# Substitution trials on a minibinder against a GNAT family acetyltransferase

The target was an acetyltransferase (GNAT) family protein from Desulfobaculum bizertense.

Target sequence: MSEQEHYVIRPALPRDIPVLIAMFNRTMPLVYKGIVPDELFPERLGIIATTLWREWTFVSVLHRATPGEALSLAEPPEHRGCGDPDGVGGLVHIVNDSHIGLLWLDDAFRGHGCGASLLDFAERHIAGTGHEEATLEVYAENTEAVKFYKHKGWKVSRRYVGEVGALVLAMHKELAG

Starting minibinder: MRRRLTRAEYARAIERLQEESPALRFSRERLREFIAAHSTEQLYFVLKNAERDVAEERRGGRRRRRRAF

Backbone model:
Amino acid sequence: MSEQEHYVIRPALPRDIPVLIAMFNRTMPLVYKGIVPDELFPERLGIIATTLWREWTFVSVLHRATPGEALSLAEPPEHRGCGDPDGVGGLVHIVNDSHIGLLWLDDAFRGHGCGASLLDFAERHIAGTGHEEATLEVYAENTEAVKFYKHKGWKVSRRYVGEVGALVLAMHKELAG
Amino acid sequence: MRRRLTRAEYARAIERLQEESPALRFSRERLREFIAAHSTEQLYFVLKNAERDVAEERRGGRRRRRRAF
């Protein structure tokens, strides 16, 4: 009989960054296959690595935790027992308190509502800073991500061809007061 | 050299760039761990993108500061 799995979202720490880099190196080429030309992946991954290096304080991570570990998150990070980077499987990066720059989930974390948890977290954070609207961008050909955002009430506001030659959807959602 | 440097040269350039742009940076130890997590080709793109970001900041661009409390 398995224990019920718990997923928590917390601010990123510098020690999370290698795990997130490894996650993107493994998964991004698979997710974007046929959307982003193969020869551009080193550059796209470099952009993500630079973002994580320079903006990690605006990143939150999603990780699998035991019930005891979830309770200990109320303590300062340096005093918590939760330093296991193997439990980290997703992130959200919020730009200017209004734009979702990255929202990503490792394959092993799919099927547990984790994507919805990350998106709900980002929407609440953005609303909590006083913004009435949140925005994001997604490749039109990433059809599963597009369906996900539409199910969560996001709408397309603009379409354009991005720097890698693929069609990009700019999406937005009005945040409830 | 702007295209093909050694790994050590990329690492030094990244370290120097962080020193010149101190806000919200890794400790020296964490920066070394970050550098070690990448191939030489990846470090080229990390440096290229970070140089662009720093240049934009110097021109009065993007305001990515955390909220003052």

Every structure and outcome here was computed, so "better" and "worse" describe predictions rather than measured affinities.

## Trial 1

The binder received p.Ile14Tyr and p.Glu41Val. Ile14, in helix 1, had rested against target Trp53, and Glu41, in helix 3, against target Pro42. The variant was predicted to bind far worse and was dropped. It could not be placed reliably on the target, leaving the cause and each substitution's share unclear.

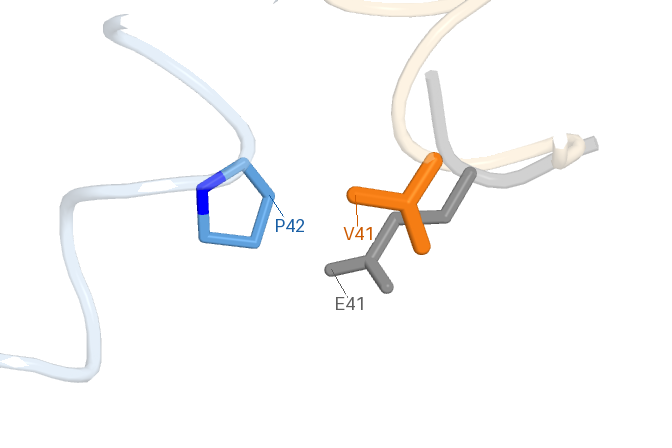
The p.Glu41Val variant is laid onto the earlier pose near target Pro42, with the old side chain gray, the new one orange and the target blue. Throughout, dashed lines are the polar contacts of just the one model drawn; the text goes by what most predictions agree on, which may be fewer bonds.

## Trial 2

This trial paired p.Asn49Phe with p.Arg67Ser. Binder Asn49, in helix 3, had touched target Ile47 and Thr50, while Arg67, in the tail, had no lasting contact. Predicted affinity rose, and the variant became the working design. Phe49 kept those partners and added target Glu43 and Gly46, whereas Ser67 only grazed the surface. An aromatic ring plausibly covered this stretch of target helix better than a small amide, though neither substitution was tested alone.

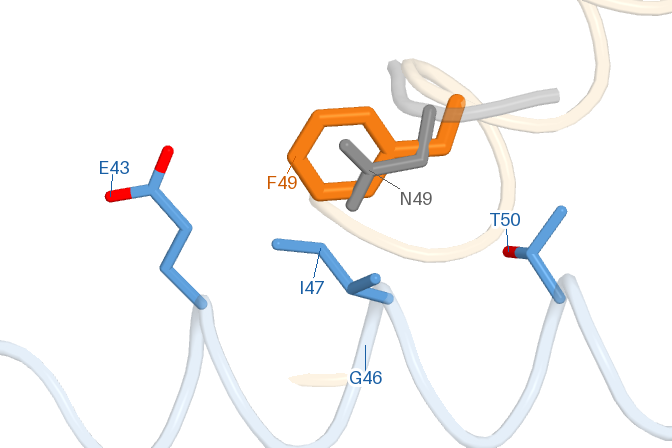
Substitution p.Asn49Phe is shown with target Glu43, Gly46, Ile47 and Thr50.

## Trial 3

In helix 3, p.Gln42Met replaced a binder glutamine that hydrogen-bonded to target Asn25 and touched target Pro42. This was predicted to be strongly deleterious and was rejected. No dependable pose emerged. Methionine is similar in length but lacks the amide, so losing the bond to Asn25 was a plausible cause.

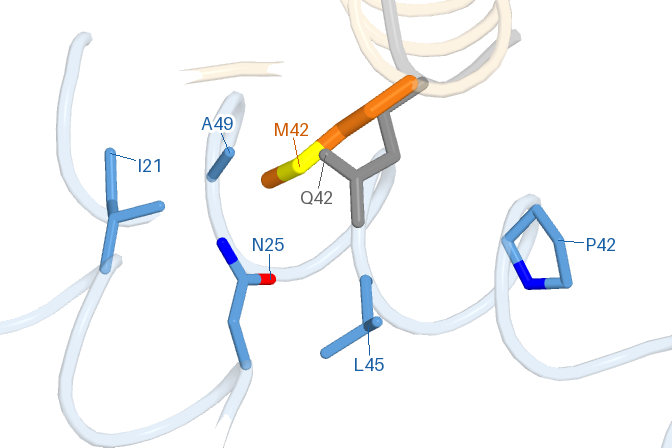
Substitution p.Gln42Met is shown with target Ile21, Asn25, Pro42, Leu45 and Ala49.

## Trial 4

Binder His38, in the loop between helices 2 and 3, lay against target Ile21 and Ala49. The substitution p.His38Met was predicted to boost binding and joined the working design. Met38 retained these neighbors and also reached target Leu45. A flexible, nonpolar chain probably suited this aliphatic patch better than a polar ring.

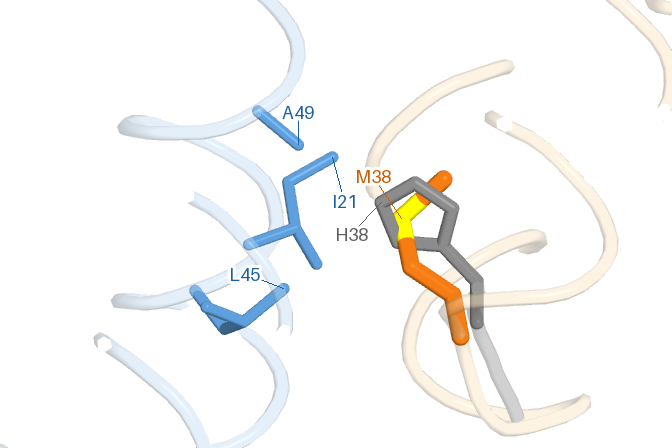
Substitution p.His38Met is shown with target Ile21, Leu45 and Ala49.

## Trial 5

Next came p.Phe26Trp and p.Ala68Ser. Binder Phe26, in the loop after helix 1, had nestled among target Pro14, Ile17, Trp53 and Trp56, and Ala68 had touched target Ile48. Predicted affinity fell, so neither was kept. Trp26 had the same partners, Ser68 merely brushed target Gly101, and binder Met38 lost target Ala49. Either the larger ring or the altered tail could have been responsible.

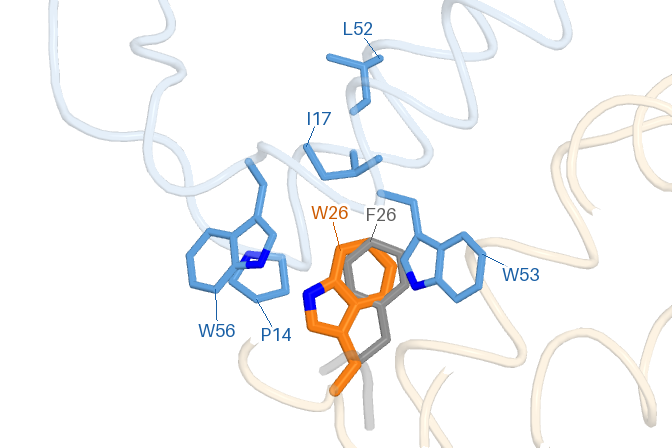
Substitution p.Phe26Trp is shown with target Pro14, Ile17, Leu52, Trp53 and Trp56.

## Trial 6

Here p.Phe26Trp was made alone, at the same site among the target's Pro14, Ile17, Trp53 and Trp56. The variant was predicted to bind worse and was set aside. The larger ring found no new partner, and binder Met38 again lost target Ala49. Phenylalanine apparently filled the site already, and extra bulk may have disturbed packing farther along the interface.

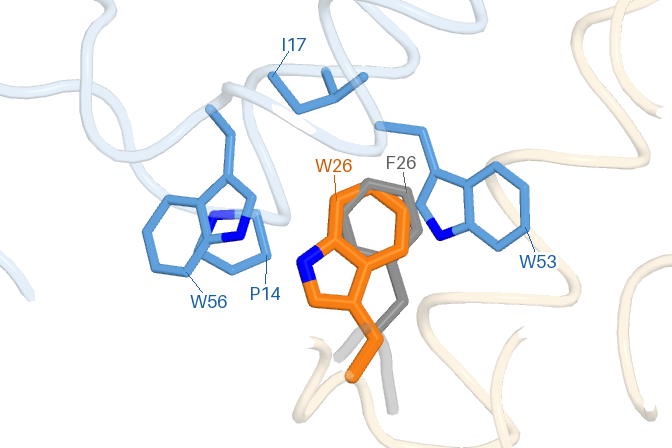
Substitution p.Phe26Trp is shown with target Pro14, Ile17, Trp53 and Trp56.

## Trial 7

Two binder charges were reversed by p.Arg12Glu and p.Arg30Glu. Arg12, in helix 1, had no persistent target contact, while Arg30, in helix 2, sat against target Pro14 and Arg15. The pair was predicted to be beneficial and entered the working design. Glu12 stayed off the interface, and Glu30 touched only Pro14. No salt bridge appeared, but removing a positive charge beside Arg15 may have eased repulsion. The contribution of Glu12 could not be separated.

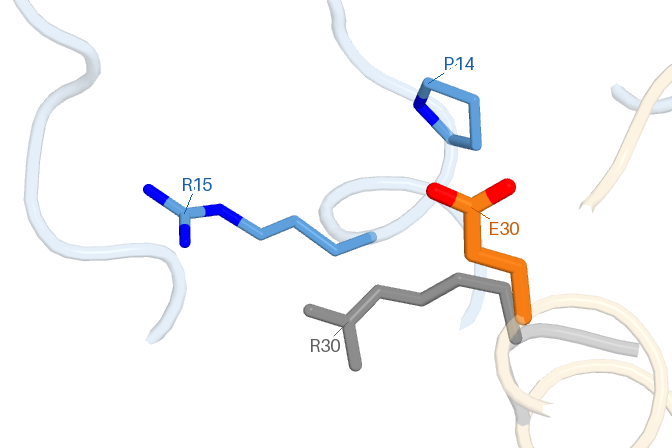
Substitution p.Arg30Glu is shown with target Pro14 and Arg15.

## Trial 8

This variant combined p.Ile14Phe with p.Phe26Trp. Both old binder residues had touched target Trp53, and Phe26 also met target Pro14, Ile17 and Trp56. Predicted affinity fell sharply, and the working design stood. The new rings kept those partners, but binder Gln18 lost its hydrogen bond to Trp53 and binder Val46 lost contact with it. The drop exceeded that from Trp26 alone in an earlier background, suggesting that Phe14 added crowding.

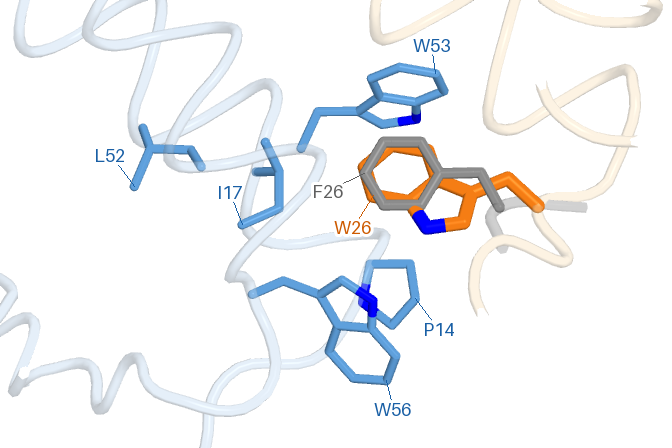
Substitution p.Phe26Trp is shown with target Pro14, Ile17, Leu52, Trp53 and Trp56.

## Trial 9

Binder Leu31, in helix 2, leaned on target Trp53 before p.Leu31Ser shortened it. The change was predicted to diminish binding greatly and was discarded. Ser31 made no consistent target contact, the bond from binder Gln18 to Trp53 disappeared, and binder Phe34 lost target Ala49. A small polar residue probably left a gap in the hydrophobic wall around the tryptophan.

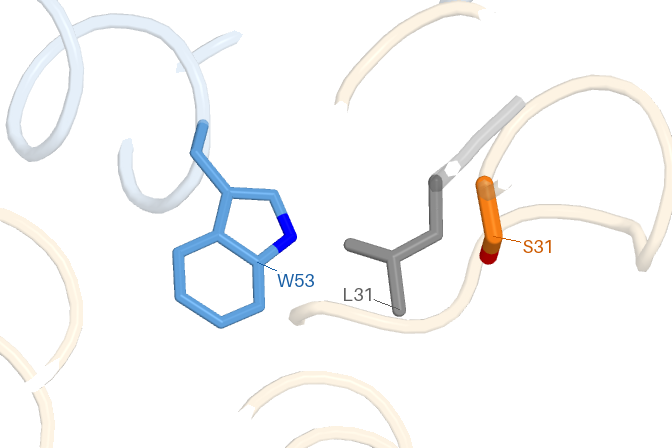
Substitution p.Leu31Ser is shown with target Trp53.

## Trial 10

At the binder's C-terminus, p.Phe69Gln replaced a residue that touched target Glu137, Tyr139 and Val168 and made backbone hydrogen bonds with target Arg44 and Tyr139. The substitution was predicted to be neutral and was not adopted. Gln69 lay against target Leu102 and hydrogen-bonded with target Leu103, Glu137, Asn142 and Tyr149. The tail seemed able to trade one arrangement for another without net gain.

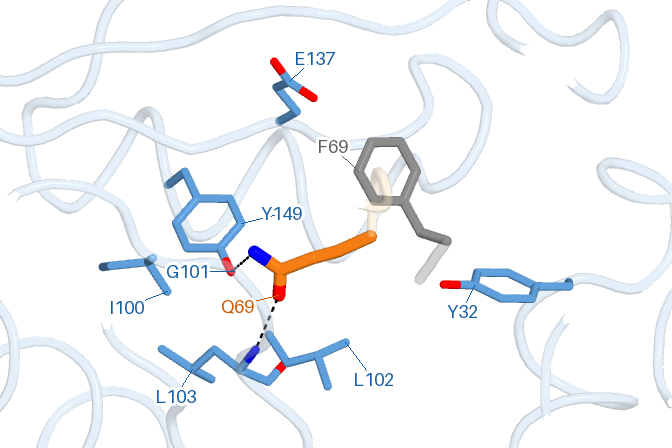
For p.Phe69Gln, the old binder is laid onto the new pose near target Leu102, Leu103, Glu137 and Tyr149.

## Trial 11

Also in the tail, p.Arg66Gln changed a binder residue that only skimmed target Ile47 and Thr51. Predicted affinity held roughly level, and Arg66 was retained. Gln66 still grazed Ile47, consistent with a peripheral position whose charge mattered little.

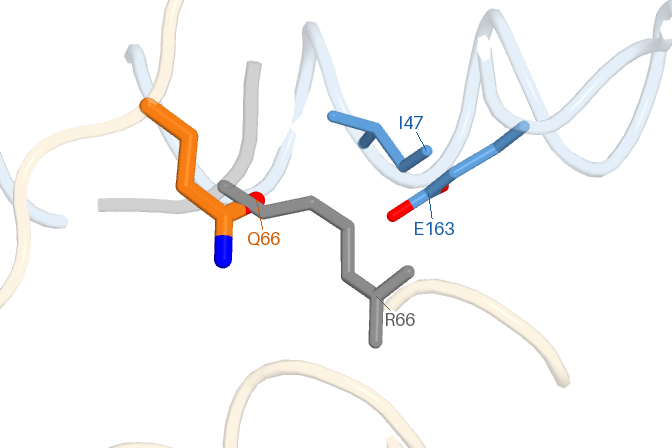
Substitution p.Arg66Gln is shown with target Ile47 and Glu163.

## Trial 12

The loop after helix 1 received p.Ala23Met and p.Leu24Lys. Binder Ala23 had no regular partner, while Leu24 lay against target Trp53 and Arg54. The variant was predicted to bind about equally well and was not carried forward. Met23 took over those contacts, and Lys24 moved to target Trp56 and Thr57, with a backbone hydrogen bond to Trp56. Binder Ala37 meanwhile lost target Ile21, so gains and losses may have balanced.

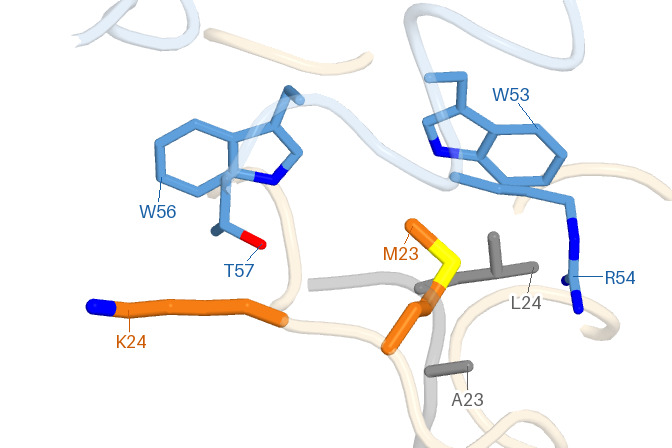
For p.Ala23Met and p.Leu24Lys, the old binder is laid onto the new pose near target Trp53, Arg54, Trp56 and Thr57.

## Trial 13

This time p.Leu24Lys accompanied p.Met38Leu. Binder Leu24 had touched target Trp53 and Arg54, and Met38 had touched target Ile21, Leu45 and Ala49. Together they were predicted to be neutral, leaving the working design unchanged. Lys24 again shifted to target Trp56 and Thr57, while Leu38 kept Ile21 and Ala49 but missed Leu45. Another aliphatic residue thus seemed tolerable at position 38, unless the two effects canceled.

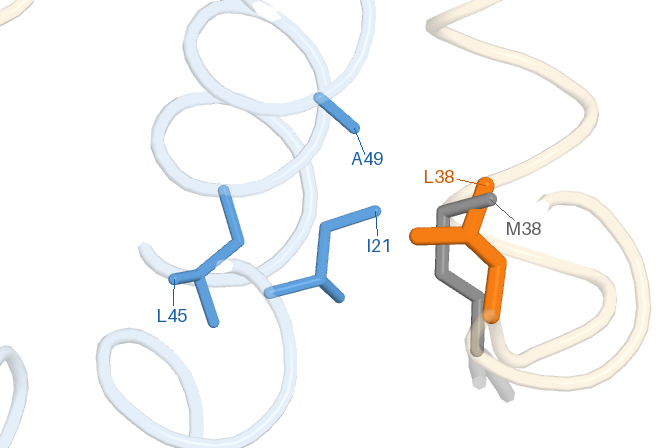
Substitution p.Met38Leu is shown with target Ile21, Leu45 and Ala49.

## Trial 14

In helix 2, p.Phe34Ala removed a binder ring that spanned target Ile17, Ile21, Ala49 and Trp53. The variant was predicted to bind worse and was rejected. Ala34 made only glancing contact with target Pro18 and Ile21. New contacts from neighboring binder residues, including Glu33 with Pro18, apparently could not replace the lost hydrophobic surface.

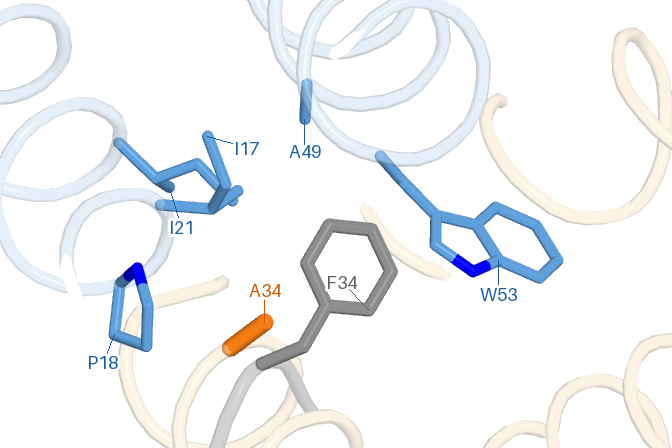
Substitution p.Phe34Ala is shown with target Ile17, Pro18, Ile21, Ala49 and Trp53.

## Trial 15

Helix 2 received the reversion p.Glu30Arg along with p.Ala37Ile. Binder Glu30 had touched target Pro14, and Ala37 had sat against target Pro18 and Ile21. A large fall in predicted affinity followed, and both were dropped. Arg30 again met target Arg15, Ile37 gained no partners, and binder Met38 lost Ile21. Charge repulsion, a branched side chain wedged into a tight space, or both could explain the result.

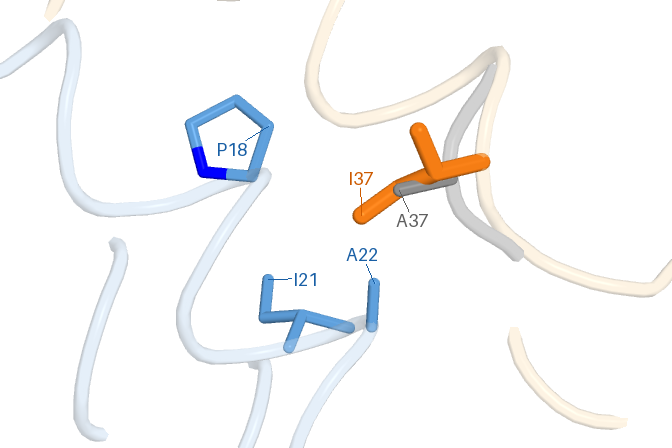
Substitution p.Ala37Ile is shown with target Pro18, Ile21 and Ala22.

## Trial 16

The tail received p.Arg65His and p.Arg66Lys. Binder Arg65 had formed a salt bridge with target Glu55, while Arg66 lightly touched target Ile47 and Thr51. Predicted affinity was essentially unchanged, and neither was adopted. His65 lay against target Val95 instead, and Lys66 had no stable contact. The salt bridge seemed dispensable, perhaps because the tail could settle elsewhere.

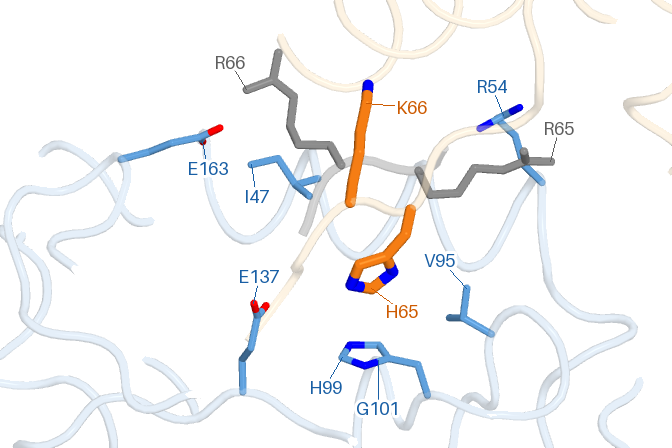
Substitutions p.Arg65His and p.Arg66Lys are shown with target residues including Ile47, Arg54 and Val95.

## The resulting design

The best design came from trial 7 and carried p.Arg12Glu, p.Arg30Glu, p.His38Met, p.Asn49Phe and p.Arg67Ser. It was predicted to bind far better than the start, and its interface was modelled with confidence.

Final sequence: MRRRLTRAEYAEAIERLQEESPALRFSREELREFIAAMSTEQLYFVLKFAERDVAEERRGGRRRRRSAF

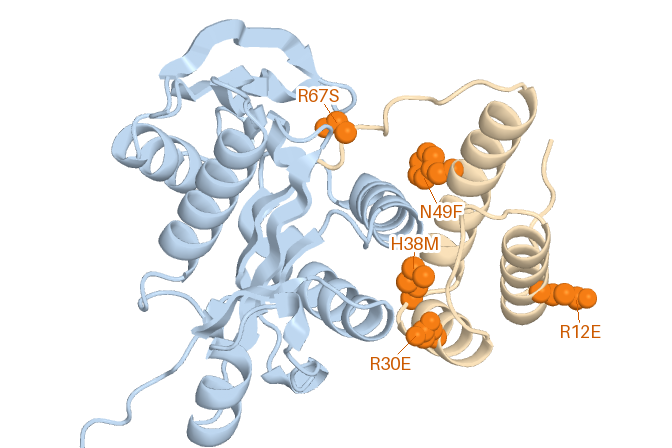
The whole final complex is shown with the target pale blue, the binder pale orange and the side chains that differ from the start as orange spheres.

## What the target wants from a binder

The predictions favored a close hydrophobic fit around target Trp53, supplied by binder Ile14, Phe26, Leu31, Phe34, Val46 and Ala50, with a hydrogen bond from Gln18. Size mattered in both directions. Shrinking Leu31 or Phe34 lowered predicted affinity, as did enlarging Phe26, and both variants with an aromatic residue at binder position 14 fared badly, though each carried another substitution.

Beside this core, the models favored an aliphatic residue at binder position 38 against target Ile21 and Ala49, and an amide at position 42 for target Asn25. Evidence from paired substitutions also pointed to an aromatic ring at binder position 49 over target Gly46 and Ile47, a small residue at 37, and glutamate rather than arginine at 30, near target Arg15. Binder Asp53 and Glu57 formed salt bridges with target Arg54 but were never varied.

The binder's tail and positions 23 and 24 accepted the neutral changes described above without predicted benefit. The main things to avoid, by these predictions, were gaps or added bulk around target Trp53 and loss of the polar partner for target Asn25.